# Mutating an antibody Fv against a ribonuclease P protein

The target was the ribonuclease P protein component from Synechococcus sp.

Target sequence: MVLPASMRLRGHRCFSRLHRSQRRHHGKWMVLRQIKRDRTLLRSELRSQHDTTCRCALVISNKVSKRAVRRNRLRRLLHNHLRQRLEQRTDLAGTWLLFSLRPDAAEAEPAQLLEECDSLLKIAGLER

Starting Fv, numbered sequentially along each chain: VH: QITLKESGPTLVKPTQTLTLTCTVSGFSLTSRSVHWIRQPPGKALEWLGVIYSDGDTRYNAAFMSRLTITKDNSKNQVVLTMNNMDPVDTATYYCARLGNDILAFAYWGQGTLVTVSS VL: DIQMTQSPSSLSASVGDRVTITCKASQDVSEWLAWYQQKPGKAPKLLIYDADSRYTGVPDRFSGSGYGTDFTFTISSLQPEDIATYFCQQDDPLPRTFGQGTKLEIK

In silico complex, binder last:
């Protein structure tokens, strides 16, 4: 596993809230959504958890690829990149991020996906 | 069922502009990218560039000053334009498409040999 | 640009032989490597993608392996119809780059 548990965002209520966020940044191959952490969306036993950085989730639907092996490769690629970029960003504690791949991502070269990921983080004001 | 076919002149004089057309069938240019690749006689293939489904392009830096790729989605045509041709540009020119869920070129046109000589 | 270097440049073998061709990338390309077969006057034909996956319809005597910079292509039992040039291609990053090829001949 390439994204540590401390950086993973989980729970359908969190995802639903992020999906409705007006802070959306569109790229050629993905969309980045962001919100400030809302502890009321967490189970009660998790509401006091300490975050060392942001929490992220990545959505790769069957429209991107019908092959689970391919989706898992893309997930591993992007999770490793996000960990590398964000793991030490203590200034982002309390931020939730959702990355959703667009179907066109199926044809993107991996390096271009990572470059766009960095560009979206910059546009979102999350790069220093 | 999926086909690509290159057409255009086979002989070009130095300094002239080459225009090649790739006509595609069996898929839509609004959903798939198309690449141009060439092969000089006896040499390795060289990737020239790509036009994506949304019309965005990427070019090999070695050629980008004189290379343009455009398309007409309704005519199923992708057009390569290369200015200021030189004898070293003599090559077989291919258009190609990635496989479904594959980053490698599964579909190729038959290629067209373009000779640049005076 | 990433350089792809193949070895050997040419190879002569007998029907039934095991054939091995190598490809070295000048930088790490992970698994993003393909192998093609090209016969004279014909367009390339995809055999292997993602370093080790056979494309649809490719006989199982063809295989690939490797990760990072060092890749191997193998024909487990050479057939007469396998006379061709074989070459590798990295497909990340741009520009995509190709090996110079290995000509395979039958003794």
């Amino acid at each position: 596993m390439v994204l540590p548990a401390s950086m993973r965002l989980r729970g359908h209520r969190c995802f639903s809230r992020l999906h409705r966020s007006q802070r959306r940044h569109h790229g050629k191959w993905m969309v980045l959504r962001q919100i400030k952490r809302d502890r009321t969306l967490l189970r009660s036993e998790l509401r006091s958890q300490h975050d060392t950085t942001c929490r992220c989730a990545l959505v790769i639907s069957n429209k991107v690829s019908k092959r689970a092996v391919r989706r898992n490769r893309l997930r591993r690629l992007l999770h490793n990149h996000l960990r590398q970029r964000l793991e030490q960003r203590t200034d982002l504690a309390g931020t939730w991020l959702l990355f959703s791949l667009r179907p066109d991502a199926a044809e993107a070269e991996p390096a271009q996906l990572l470059e766009e990921c960095d560009s979206l983080l910059k546009i979102a004001g999350l790069e220093r | 069922q999926i086909t690509l076919k290159e057409s255009g002149p086979t002989l070009v004089k130095p300094t002239q502009t080459l225009t090649l057309t790739c006509t595609v069938s069996g898929f839509s240019l609004t959903s798939r990218s198309v690449h141009w690749i060439r092969q000089p006689p006896g040499k390795a293939l060289e990737w020239l560039g790509v036009i994506y489904s949304d019309g965005d392009t990427r070019y090999n830096a070695a050629f980008m000053s004189r290379l343009t790729i455009t398309k007409d989605n309704s005519k199923n045509q992708v057009v390569l334009t290369m200015n200021n041709m030189d004898p070293v540009d003599t090559a077989t020119y291919y258009c190609a498409r990635l496989g479904n869920d594959i980053l490698a070129f599964a579909y190729w046109g038959q290629g067209t040999l373009v000779t640049v000589s005076s | 640009d990433i350089q792809m270097t193949q070895s050997p440049s040419s190879l002569s073998a007998s029907v039934g032989d095991r054939v091995t061709i190598t490809c070295k990338a000048s930088q790490d390309v992970s698994e993003w490597l393909a192998w093609y077969q090209q016969k004279p006057g014909k367009a390339p034909k995809l055999l292997i993608y993602d370093a080790d996956s056979r494309y649809t319809g490719v006989p199982d005597r063809f295989s690939g392996s490797g990760y990072g910079t060092d890749f191997t292509f193998t024909i487990s039992s050479l057939q007469p119809e396998d006379i061709a040039t074989y070459f590798c291609q990295q497909d990340d990053p741009l520009p995509r780059t190709f090996g110079q090829g290995t000509k395979l001949e039958i003794k």

All structures here were predicted and all effects came from comparing those predictions, so nothing was measured.

## Around target E107, E109 and Q112

The first mutant, heavy-chain R32L, ranked lower than the starting design, which remained the baseline. In CDR-H1, the arginine had formed a salt bridge with target E107, and with leucine the complex could not be modelled reliably. Leucine offers a carboxylate neither charge nor hydrogen bonds, so a purely hydrophobic side chain was probably a poor neighbor for this glutamate.

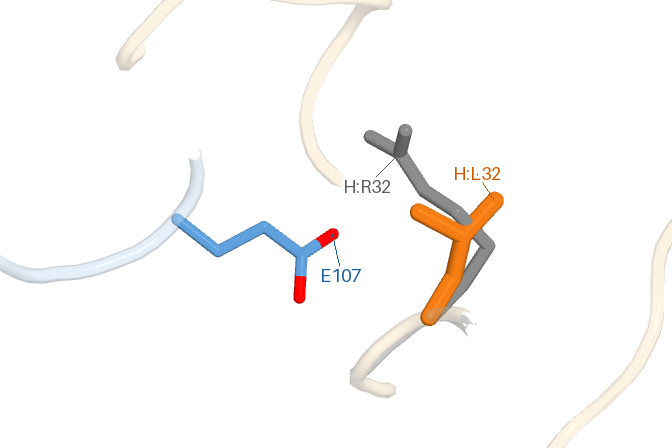
Heavy-chain R32L laid onto the baseline pose near target E107, with the old side chain in gray, the new one in orange and the target residue in blue. Each close-up shows one of several predicted models, with close polar atoms joined by dashes; the text goes by what most predictions agree on, which may be fewer bonds.

Light-chain D91V was strongly favored by the calculation and became the baseline. This CDR-L3 position only grazed target E109, whether it held aspartate or valine, so direct contacts did not explain the gain. One possibility is that valine removed a negative charge that was costly to keep near another acid.

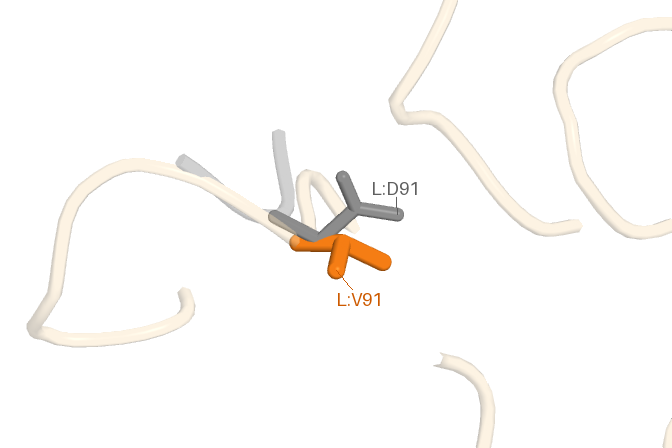
Light-chain D91V, with no target residue close enough to be drawn.

Heavy-chain R58G underperformed badly in silico and was dropped. The CDR-H2 arginine had reached target Q112 with a hydrogen bond, whereas the glycine mutant had no dependable placement on the target. Glycine has no side chain to span that distance, and it may also have made the backbone more flexible.

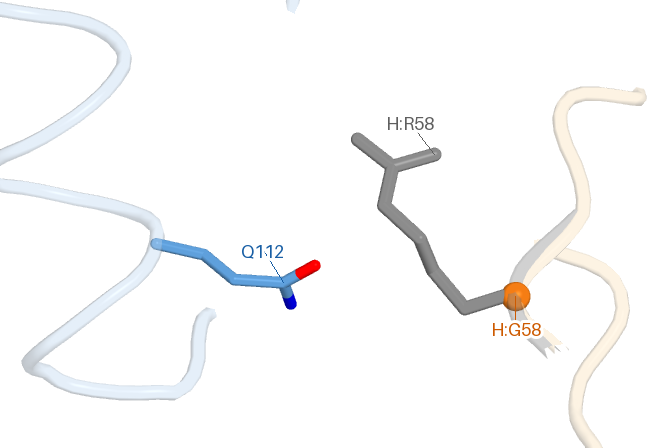
Heavy-chain R58G laid onto the baseline pose, with target Q112.

Also in CDR-H2, heavy-chain Y52W ranked far lower than the baseline. Tyrosine had done two jobs, resting against target K28 and W29 while hydrogen bonding to target E109 and Q112. The prediction for tryptophan was too uncertain to assign contacts. Although still aromatic, it is wider and lacks the hydroxyl, so the site may have needed the particular shape and polarity of tyrosine.

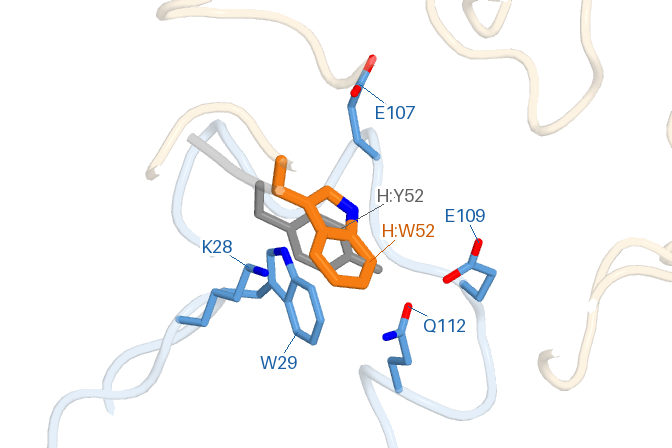
Heavy-chain Y52W among target K28, W29, E107, E109 and Q112.

## The target's S65 loop and the acidic stretch

Heavy-chain D101G was predicted to diminish binding sharply. The CDR-H3 aspartate had sat against target S65 and hydrogen bonded to it, while its backbone bonded to target R67. No trustworthy complex emerged with glycine. This part of the target is rich in lysine and arginine, so the mutation likely removed a well-matched charge along with a hydrogen bond acceptor.

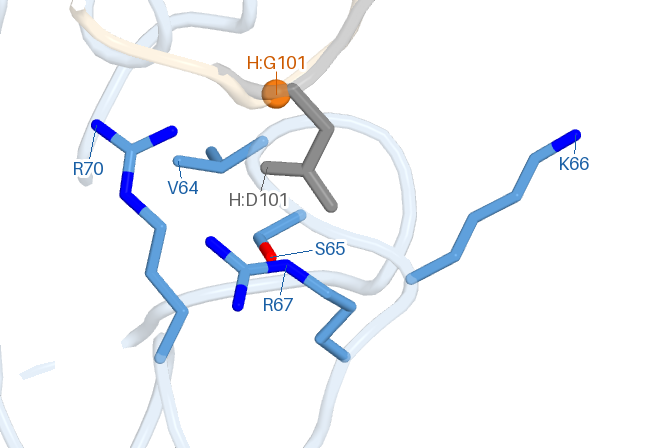
Heavy-chain D101G laid onto the baseline pose, with target V64, S65, K66, R67 and R70.

The calculation heavily disfavored light-chain L94Y, and leucine stayed. From CDR-L3 it had leaned on target E109, but the position of the tyrosine mutant on the target was uncertain. A glutamate has a short hydrocarbon stem that leucine can cover, and a longer, rigid ring may have fitted that space less well.

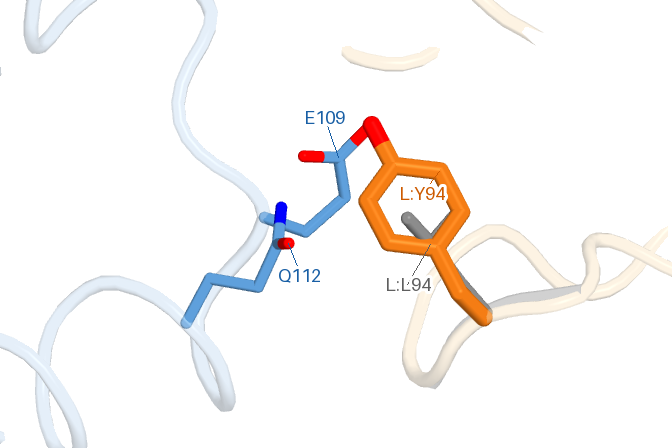
Light-chain L94Y laid onto the baseline pose, with target E109 and Q112.

Heavy-chain R32H ranked about level with the baseline and was not carried forward. In this background the arginine only brushed target E107, and histidine settled against the same residue. Together with the leucine mutant, this suggested that a polar side chain could suffice without a full positive charge, although the two mutations were made on different baselines.

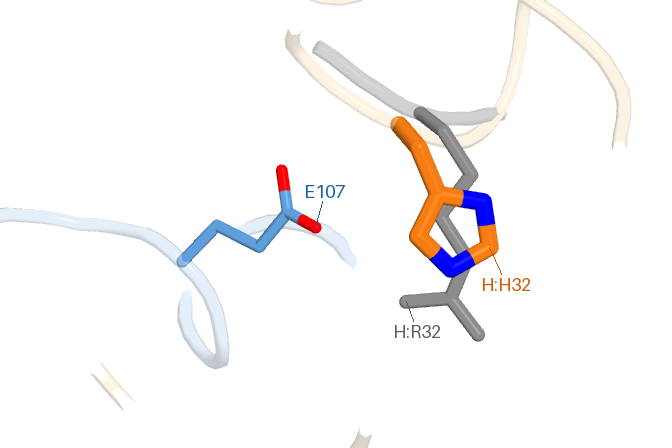
Heavy-chain R32H beside target E107.

Heavy-chain D101Y fell far below the baseline in the ranking. Where aspartate had engaged target S65 and R67, tyrosine gave no reliable binding geometry. Since both removing the side chain and enlarging it were costly, the simplest reading was that this basic loop suited a short, acidic partner.

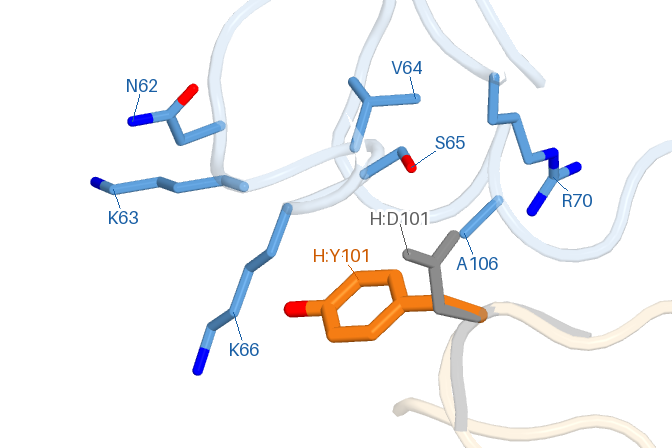
Heavy-chain D101Y laid onto the baseline pose, with target residues including V64, S65, K66, R70 and A106.

Another CDR-H3 mutation, heavy-chain L98R, was strongly disfavored by the calculation. Leucine had lain against target E107, and the arginine mutant could not be placed with any certainty. Pairing an arginine with a glutamate can look attractive on paper, but a salt bridge needs room and suitable geometry. Here the longer, charged side chain may have crowded a site that fitted a compact hydrophobe.

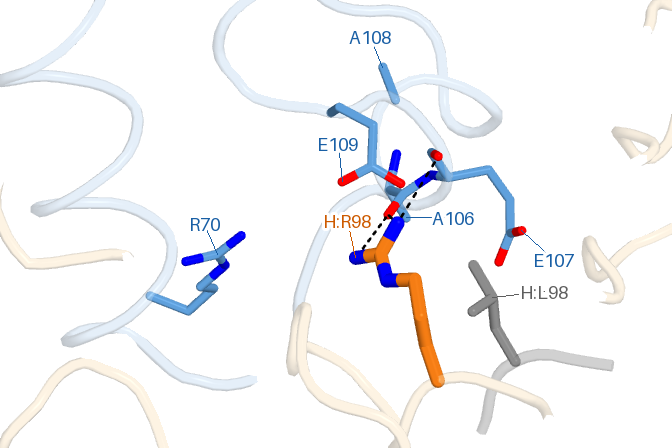
Heavy-chain L98R with target R70, A106, E107, A108 and E109.

## CDR-H2 and CDR-L3 facing target K28 and Q112

Heavy-chain R58S ranked much lower, leaving the baseline unchanged. The arginine had hydrogen bonded to target Q112, and the serine complex was too doubtful to interpret. Serine can form hydrogen bonds but, like glycine, has little reach. Arginine's length or charge therefore seemed to matter more than polarity alone.

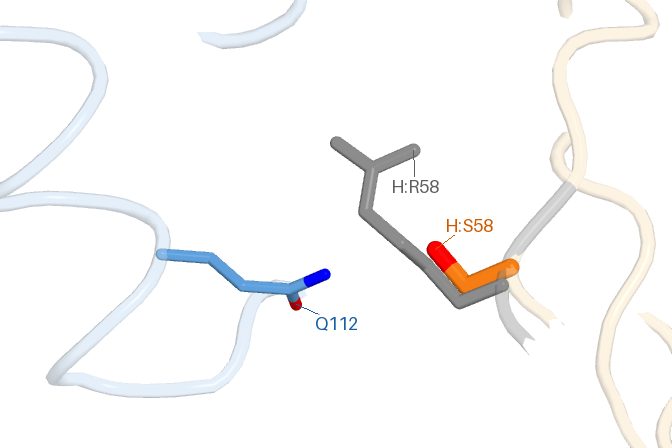
Heavy-chain R58S near target Q112.

The charge reversal heavy-chain D54K was predicted to diminish binding greatly. Aspartate had nestled against target K28 and formed a salt bridge with it, while lysine produced no convincing arrangement of the complex. Replacing an attractive pair with two neighboring positive charges was the likely cause.

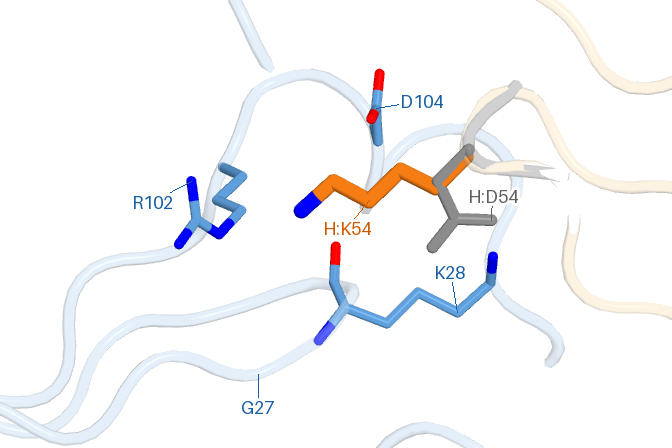
Heavy-chain D54K laid onto the baseline pose, with target G27, K28, R102 and D104.

Light-chain P93A outperformed the baseline by a wide margin in silico and was kept alongside light-chain D91V. Proline had made only glancing contact with target A111, and alanine merely skimmed target E109, A111 and Q112. The larger changes were around it. Light-chain D92 gained a backbone-to-backbone hydrogen bond with target A111, light-chain L94 came against target Q112, and light-chain W32 met target R73.

Meanwhile, heavy-chain Y52 lost its hydrogen bonds to target E109 and Q112, and heavy-chain S53 lost one to target D104. Proline restricts the backbone at its own position and the one before it, so replacing it plausibly let CDR-L3 seat itself well enough to outweigh those losses.

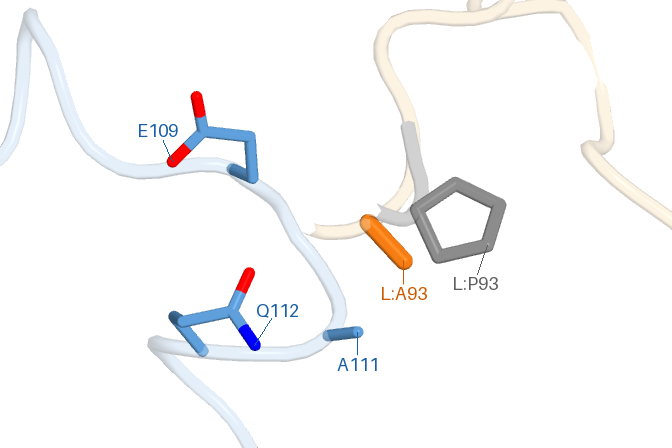
Light-chain P93A with target E109, A111 and Q112.

Against this new baseline, heavy-chain Y52E ranked far lower. The tyrosine still lay against target K28 and W29, now without its hydrogen bonds, and the glutamate mutant left the binding mode unresolved. Glutamate might in principle have paired with target K28, but it gave up the ring and put an acid near target E107 and E109. With tryptophan also disfavored, the fit of the tyrosine ring looked important in its own right.

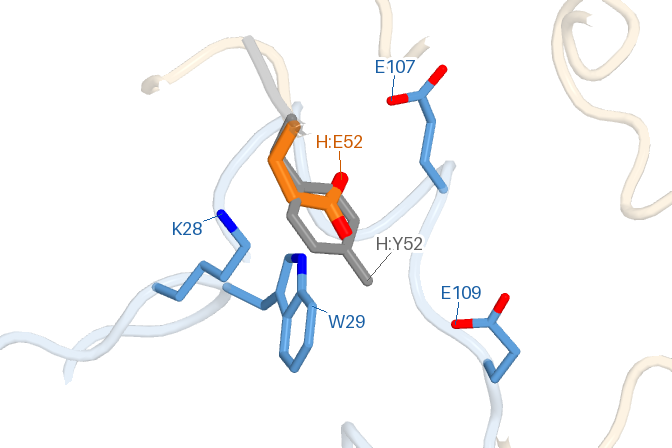
Heavy-chain Y52E laid onto the baseline pose, with target K28, W29, E107 and E109.

## The light chain along the target's helices

Light-chain L94Y, now made with alanine next door, again underperformed severely in silico and was set aside. This time the contacts could be read. Tyrosine kept leucine's packing with target E109 and Q112 and the backbone hydrogen bond to Q112, and it added a hydrogen bond to E109. Elsewhere, heavy-chain S53 regained its bond to target D104, while heavy-chain D101 lost one to the backbone of target K66. These exchanges did not account for so large a drop, and they showed that an added hydrogen bond is no guarantee of a higher rank.

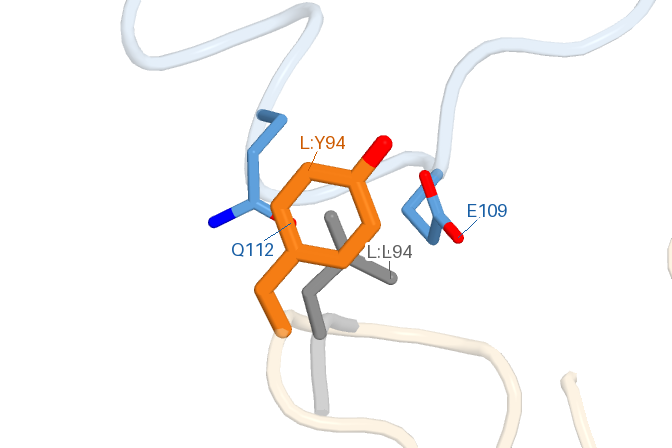
Light-chain L94Y beside target E109 and Q112.

Light-chain D92F was predicted to boost binding and joined the baseline. Aspartate had contributed only a backbone-to-backbone hydrogen bond with target A111. Phenylalanine preserved it and also covered target P110 and A111, nonpolar residues at the start of a helix that probably suited a ring better than a carboxylate. Heavy-chain Y52 and R58 both regained hydrogen bonds to target Q112, while packing was lost between heavy-chain L103 and target P110, and between light-chain D50 and target R73.

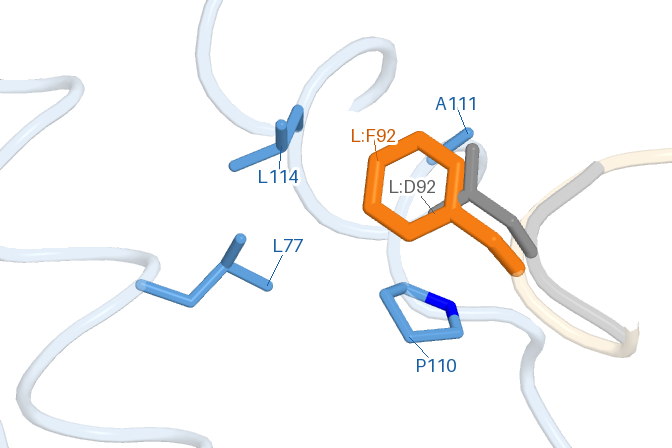
Light-chain D92F with target L77, P110, A111 and L114.

Light-chain W32R was neither clearly favored nor disfavored by the calculation, so the baseline kept tryptophan. That CDR-L1 ring had spanned target R73, L77 and P110. Arginine retained only the packing with P110 and brought its positive charge close to target R70. Hydrogen bonds from heavy-chain R58 to target Q112 and from heavy-chain D101 to the backbone of target R67 also disappeared. The contacts pointed toward a loss and left the even result unexplained.

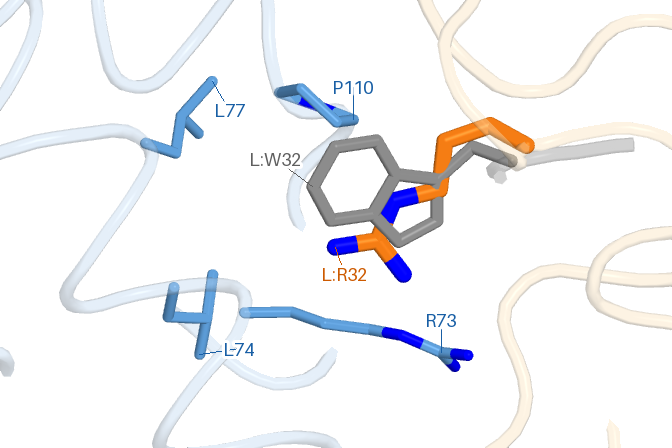
Light-chain W32R with target R73, L74, L77 and P110.

## The interface as a whole

The best design overall combined light-chain D91V, D92F and P93A, three adjacent mutations in CDR-L3. It ranked far higher than the start, and its interface was predicted with confidence.

Final sequence: VH: QITLKESGPTLVKPTQTLTLTCTVSGFSLTSRSVHWIRQPPGKALEWLGVIYSDGDTRYNAAFMSRLTITKDNSKNQVVLTMNNMDPVDTATYYCARLGNDILAFAYWGQGTLVTVSS VL: DIQMTQSPSSLSASVGDRVTITCKASQDVSEWLAWYQQKPGKAPKLLIYDADSRYTGVPDRFSGSGYGTDFTFTISSLQPEDIATYFCQQVFALPRTFGQGTKLEIK

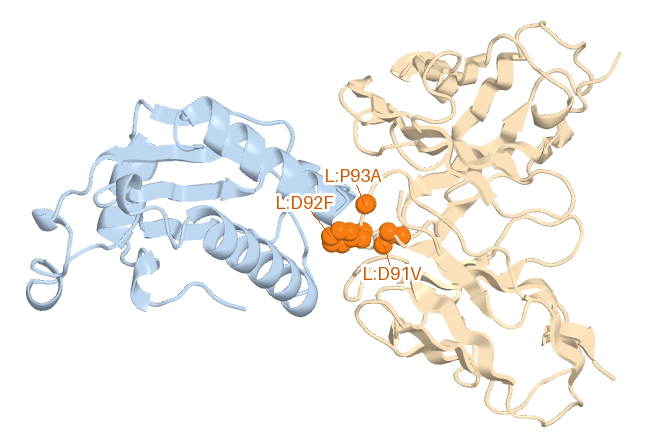
The whole final complex, with the target in pale blue, the binder in pale orange and the side chains that differ from the start as orange spheres.

For this target, the predictions favored acidic side chains opposite the basic patches. Heavy-chain D101 hydrogen bonded along target S65 to R67 and formed salt bridges with target R67 and R70, while heavy-chain D54 paired with target K28. Heavy-chain D56 and light-chain E31 and D50 made similar salt bridges, but their importance was not tested. Nor was that of heavy-chain S33 and light-chain R96, which engaged target E107 and E109 respectively.

Along target E107 to Q112, the calculation preferred leucine at heavy-chain 98 and light-chain 94, arginine at heavy-chain 58, and tyrosine at heavy-chain 52, where it also covered target K28 and W29. At light-chain 91 to 93 it favored valine, phenylalanine and alanine over two acids and a proline, with the ring lying across target P110 and A111. There was some latitude at heavy-chain 32, which tolerated histidine, and at light-chain 32, which tolerated arginine.

The predictions argued against a positive charge at heavy-chain 54 or 98, a very short residue at heavy-chain 58, leucine at heavy-chain 32, and losing the acid at heavy-chain 101. They also disfavored tryptophan or glutamate at heavy-chain 52 and tyrosine at light-chain 94.